Editing a nanobody against a four helix bundle protein

The site on this target, a four helix bundle protein from Flavobacteriales, posed a problem of mixed chemistry. Its helices presented nonpolar side chains, including F28, F31, L32, I34, L77 and L81, close to the charged D25, E27 and K73. Covering nonpolar surface is generally favorable, but taking a charge out of water is costly unless a partner is supplied. All structures and binding outcomes described here were predicted by computer, and none is an experimental measurement.

Target sequence: MSSQIRRSSSSIPTNIAEGSGRNSDKEFNQFLNIALGSACETEYQLILSKDLGYISLDNFNELDKQINHIKSKIYNLKRALSDTL

Starting nanobody sequence: QVQLAESGGGLVQAGGSLRLSCAASGRNYTTLIEGWFRQAPGKERDFVAGIIVDVGITYYADSVKGRFTITRDNYKNTLYLQMDSLKPEDTAVYYCKGFVRDLVTGRYFRVWGQGTLVTVSS

The two are predicted to dock like this:
């Protein structure tokens, strides 16, 4: 077996290694950024749907609460991913 | 300590399908993000697909969108990659990676599997 567990590179000279040695962390970070952007766009569409009368205020409030819960989780994951120690 | 083990690789003809599995073992951890990466000969490891485990949000590299599907069975702690319409350029060693929190210490860490070879013939 030639595969190995690979780690995030907090033990390499951090400023240089971060640009080259963290491509997989970079991809997770980009994933989280895209997910957060999608959640924000979804919330915008919910607000528009409520303002146009396509959903009730009660339905909007419930869905908006769920969206903000998801945004908070993504934000906390982004922070956790940045804290390598 | 958590360990990841990939399986399901093999030889398949172009246009065919494979399903990869990544079984997670160990105790006292929670998985936050999981993903599939691949490394073709002479190339760097590239992102393929990912999932935010708690909320089920998925994301795919452009090169695999519409052909690959990532899923997770949270009860079995197993990540899957369904690969359809395979092309020779999908030939690579496929790895799973987890971003994990140790429930005893509260610390975050990364874990990689050993890899499974997928070969797509002309």
């Amino acid at each position: 077996m030639s595969s190995q567990i690979r780690r995030s590179s907090s033990s390499i000279p951090t400023n240089i290694a971060e640009g080259s040695g963290r491509n997989s962390d970079k991809e997770f970070n980009q994933f989280l950024n895209i997910a957060l952007g999608s959640a924000c766009e979804t919330e915008y569409q919910l607000i528009l749907s409520k303002d146009l009368g396509y959903i009730s205020l009660d339905n909007f409030n419930e869905l908006d609460k769920q969206i903000n819960h998801i945004k908070s989780k993504i934000y906390n994951l982004k922070r956790a991913l940045s804290d390598t120690l | 300590q958590v360990q990841l083990a990939e399986s399901g690789g093999g030889l398949v003809q172009a246009g065919g399908s494979l399903r990869l599995s990544c079984a997670a073992s160990g105790r006292n951890y929670t998985t936050l993000i999981e993903g599939w990466f691949r490394q073709a000969p002479g190339k760097e490891r590239d992102f393929v697909a990912g999932i935010i485990v708690d909320v089920g949000i998925t994301y795919y590299a452009d090169s695999v969108k519409g052909r690959f599907t990532i899923t997770r069975d949270n009860y079995k702690n197993t990540l899957y990659l369904q690969m359809d319409s395979l092309k020779p350029e999908d030939t690579a060693v496929y790895y799973c990676k987890g971003f994990v929190r140790d429930l005893v210490t509260g610390r975050y860490f990364r874990v990689w599997g050993q890899g499974t070879l997928v070969t797509v013939s002309s």

Residues are numbered sequentially along each chain, without an antibody numbering scheme. Every edit was made to the nanobody, and each trial was built on and compared with the current lead, initially the starting design.

1. With G50D/Y59H, the modelled interface deteriorated sharply. In the binder's CDR2, G50 had grazed target F31, while Y59 had rested against target F31 and I34. The variant could not be placed reliably, so its new contacts were unknown. A carboxylate beside a phenyl ring and a smaller, more polar ring at 59 could each have contributed.

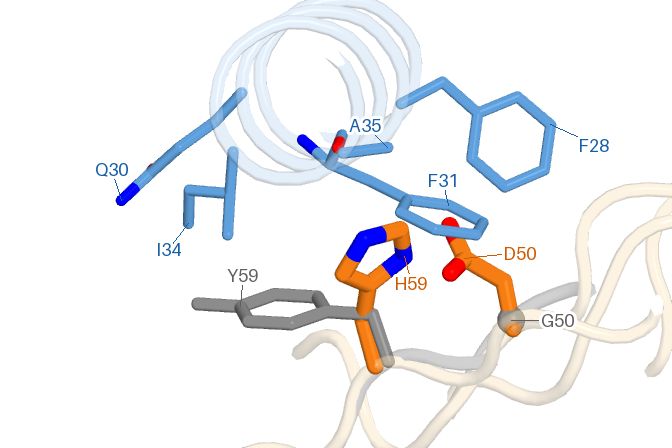
G50D/Y59H laid onto the earlier pose near target F31 and I34, with old side chains gray, new ones orange and target residues blue. Each close-up shows one of several predicted models, with close polar atoms joined by dashes; only those that persist from model to model count as bonds in the text.

2. G50I/Y108W gave a much poorer predicted binder. Both edits added bulk, one where G50 skirted target F31 and the other where Y108, in CDR3, lay against target A80. No dependable binding arrangement emerged. Isoleucine is chemically suited to an aromatic neighbor, so lack of room at either position was a possible cause.

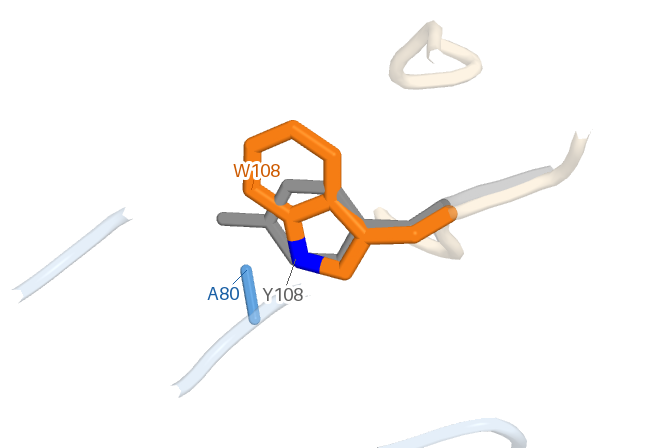
Y108W beside target A80, overlaid on the earlier pose.

3. After L32F/R110P, the modelled interface deteriorated severely. Binder L32, in CDR1, had leaned on target L77. R110, in CDR3, had formed a salt bridge with target D25 and a hydrogen bond to the backbone of target L81. Proline can supply neither and also constrains a loop, but the pose was uncertain and the larger F32 may have shared the blame.

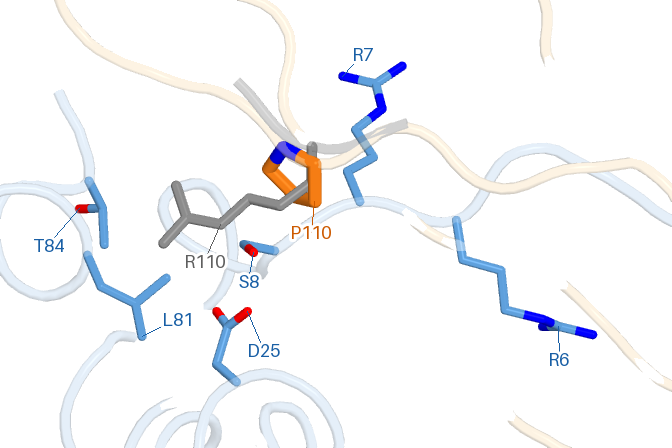
R110P superimposed on the earlier pose, with target D25, L81 and T84.

4. L32H/G50N/Y59D also produced a far poorer predicted binder. These edits put polar or charged groups where the current lead had met target L77, F31 and I34. Such groups give up hydration beside nonpolar surface and get little in return. That may explain the result, though no trustworthy pose was available to check it.

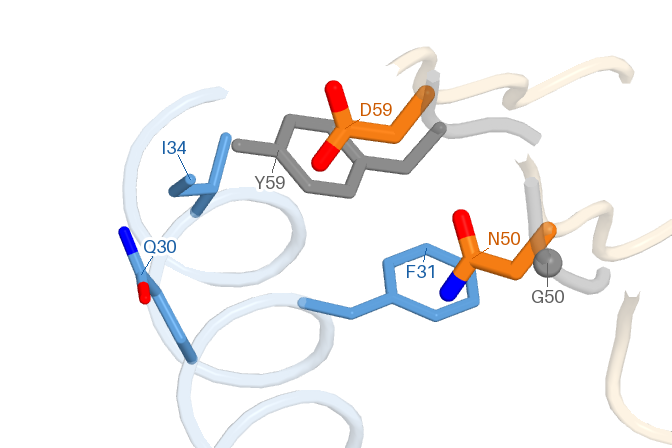
G50N and Y59D mapped onto the earlier pose near target Q30, F31 and I34.

5. The modelled interface deteriorated with G50Y/I51L, though less drastically. Both original CDR2 residues had only brushed target F31, and the variant's placement was unresolved. Glycine permits close approach and unusual backbone angles, so a tyrosine might have disturbed either, but the effect of L51 could not be separated.

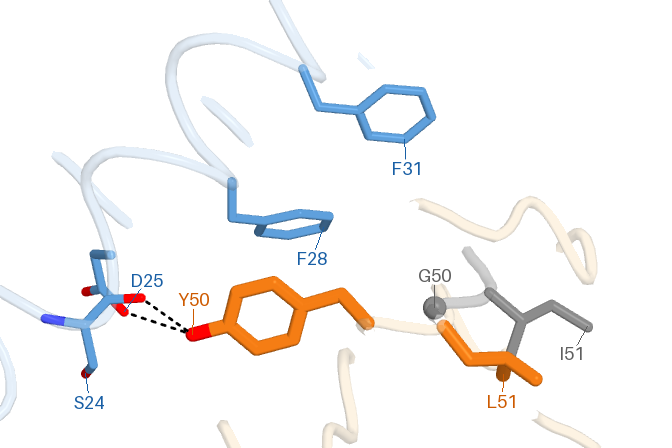
G50Y/I51L with target S24, D25, F28 and F31.

6. I33T/G35K made the design a much poorer predicted binder. In CDR1, I33 had nestled against target F28, F31 and L32, with G35 at the edge of target F28. Threonine brought a hydroxyl to this oily patch, and lysine brought length and charge. Either could explain why no convincing pose was found.

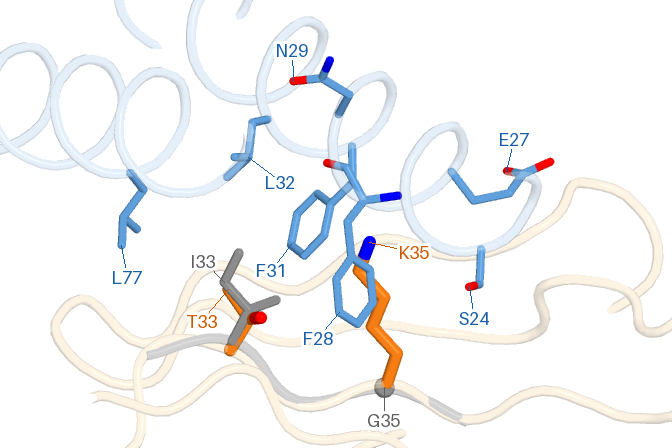
I33T/G35K set onto the earlier pose beside target F28, F31 and L32.

7. For L32V/I51L/I52Y, the modelled interface deteriorated greatly. Binder L32 had reached target L77, I51 had grazed target F31, and I52 had fitted against target F31 and L32. The replacements remained largely hydrophobic, yet the complex could not be modelled with confidence. Shape probably mattered, since valine has less reach and tyrosine needs more room.

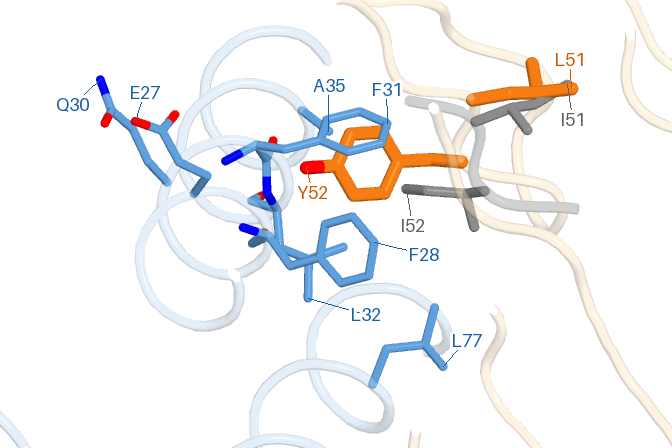
I51L and I52Y overlaid on the earlier pose near target F31, L32 and A35.

8. I33A/T58V/R110F was a poorer predicted binder. A33 kept target F28 but no longer reached F31 or L32, and V58 lost the threonine's faint contact with F31. F110 lay against target D25, F28, L81 and L85, giving up the arginine's salt bridge and hydrogen bond. The pose shifted, bringing binder I52 against target I74 and L77, and binder I57 against target I70. The added nonpolar contact apparently did not repay those losses.

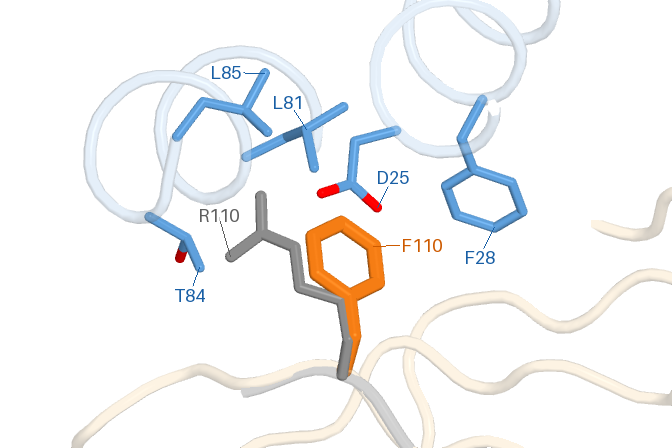
R110F with target D25, F28, L81 and L85, the old binder laid onto the new pose.

9. Y59H/Y108G caused a large deterioration in the modelled interface. It shrank the side chain covering target F31 and I34 and removed the one covering target A80, leaving no reliable pose. Lost packing was a reasonable explanation, although Y59H again came with another edit and could not be judged alone.

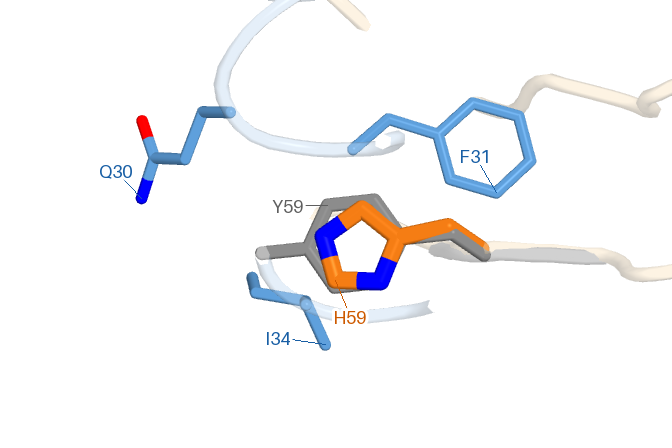
Y59H placed on the earlier pose next to target Q30, F31 and I34.

10. With D54E/V100M, the modelled interface improved. E54, in CDR2, retained the aspartate's packing and salt bridge with target K73, while position 100, in CDR3, made no lasting target contact before or after. The pose shifted: binder R110 gained packing against target D25 and a hydrogen bond to the backbone of target T84, while binder I33 lost target F31. Glutamate's extra reach may have allowed this adjustment, but an indirect effect of M100 was also possible. Both edits entered the current lead.

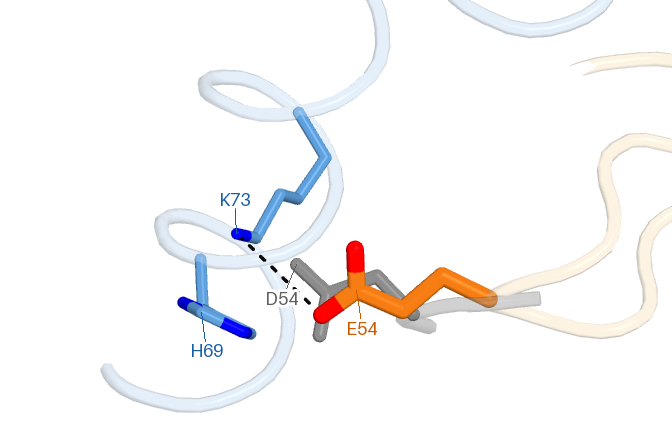
D54E beside target H69 and K73.

11. G35N/V55F/K97L yielded a far poorer predicted binder. G35 and the CDR2 residue V55 had lightly touched target F28 and I70, respectively. K97, in CDR3, had lain against target S24 and F28, hydrogen bonded to S24 and paired with target D25. Leucine could replace only the nonpolar part of that role. The pose became uncertain, and added bulk at 35 or 55 may also have contributed.

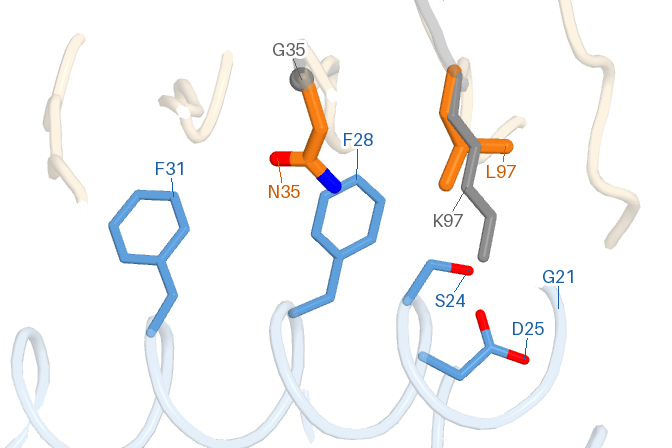
G35N and K97L superimposed on the earlier pose near target S24, D25 and F28.

12. The modelled interface deteriorated steeply with E54W/T58Y. Tryptophan removed the negative charge that had paired with target K73, and tyrosine enlarged a residue that had just skimmed target F31. No credible pose remained. Aromatic rings can interact favorably with lysine, but this combination gave no sign that one could replace the salt bridge.

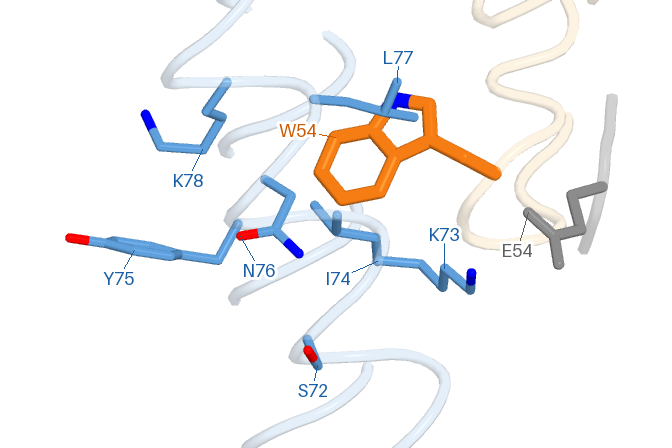
E54W overlaid on the earlier pose near target K73, I74 and L77.

13. G50S/I57Y/Y59E was a poorer predicted binder. S50 made fuller contact with target F31. Y57, in CDR2, kept the isoleucine's contact with F31, added target A35 and S38, and hydrogen bonded to S38. E59 still lay against target F31 and I34. Binder I33 also regained target F31, and framework F37 reached target E27. The contacts alone therefore did not explain the outcome, though a carboxylate beside nonpolar surface may have been costly.

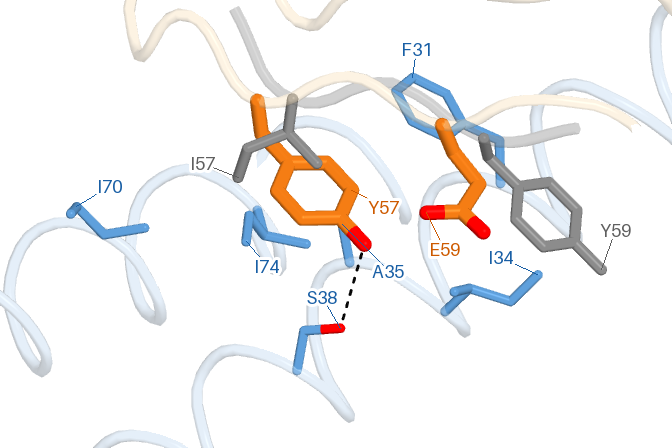
I57Y and Y59E with target F31, I34, A35 and S38.

14. T30S/I33L/D102N gave a better predicted binder. Where I33 had met target F28 and L32, L33 reached F31 and L77 as well, and binder F99 also gained contact with target L77. Positions 30, in CDR1, and 102, in CDR3, had no persistent target contact in either form. Leucine branches farther from the backbone than isoleucine and may have fitted the patch more closely, but it was not tested alone. The current lead took on all three edits.

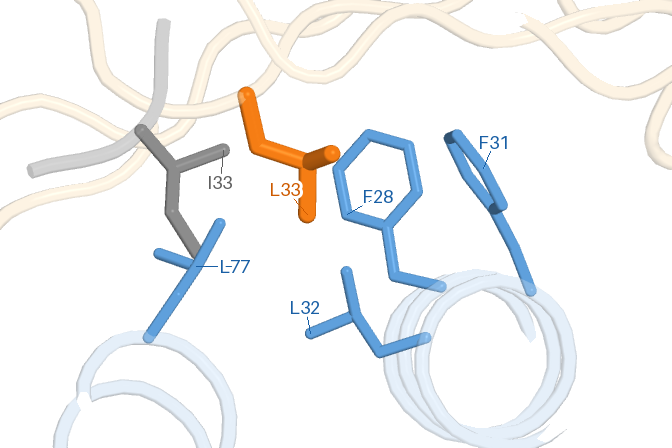
I33L among target F28, F31, L32 and L77.

15. Following E34D/I57A/Y59F, the modelled interface deteriorated. D34, in CDR1, only grazed target F28, as E34 had. A57 lost the isoleucine's light contacts with target F31, A35, I70 and I74, while F59 kept F31 and I34 and added A35. As the pose shifted, framework F47 gained target F31, but binder I52 lost it and binder V55 lost target K73. Trimming position 57 may have loosened CDR2, so the result did not rule out phenylalanine at 59.

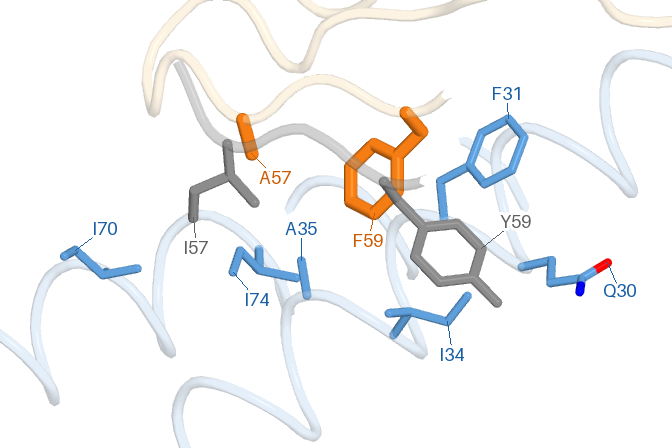
I57A and Y59F near target F31, I34, A35, I70 and I74.

16. The modelled interface improved with Y29F/Y59M. Position 29, in CDR1, made no sustained target contact before or after. M59 covered target F31 and I34 as tyrosine had, while binder L33 lost target L77. The contacts offered no clear explanation. Flexible, nonpolar methionine may have settled more comfortably, or F29 may have affected its loop. Both edits were carried forward.

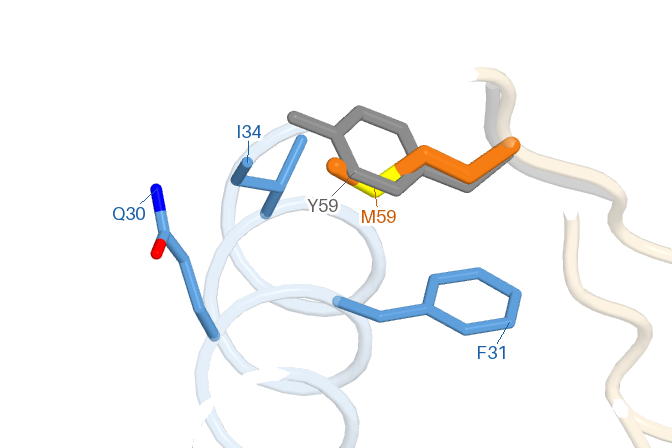
Y59M beside target Q30, F31 and I34.

The design from trial 16 was the best overall. It carried Y29F/T30S/I33L/D54E/Y59M/V100M/D102N, had a confidently modelled interface, and was a far better predicted binder than the starting design.

Final nanobody sequence: QVQLAESGGGLVQAGGSLRLSCAASGRNFSTLLEGWFRQAPGKERDFVAGIIVEVGITMYADSVKGRFTITRDNYKNTLYLQMDSLKPEDTAVYYCKGFMRNLVTGRYFRVWGQGTLVTVSS

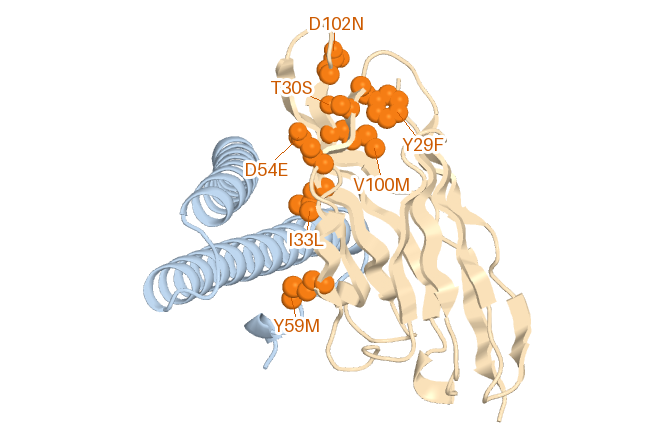
The whole final complex, with the target pale blue, the binder pale orange and side chains that differ from the start as orange spheres.

For this target, the predictions favored well-fitted nonpolar side chains over the hydrophobic surface. Binder L33, I52 and M59 together covered target F28, F31, L32 and I34. Binder L32, F99 and Y108 covered the stretch from target L77 to T84, while framework F37, F47 and W112 met target S24, E27 and F28.

The predictions also favored keeping complementary charges: an acid at binder 54 for target K73, and K97 and R110 for target D25, with their hydrogen bonds to target S24, L81 and T84. Binder D46 remained near the like-charged target E27, an untested possible weakness.

Changes to approach cautiously were replacing binder G35 or G50, shrinking 33 or 57, putting polar groups at 32, 33 or 59, and removing salt bridges. Because edits always came in groups, these preferences were inferences. The modelled gains came from conservative substitutions that preserved nonpolar cover and charge pairing, while extra contacts alone did not ensure a better predicted binder.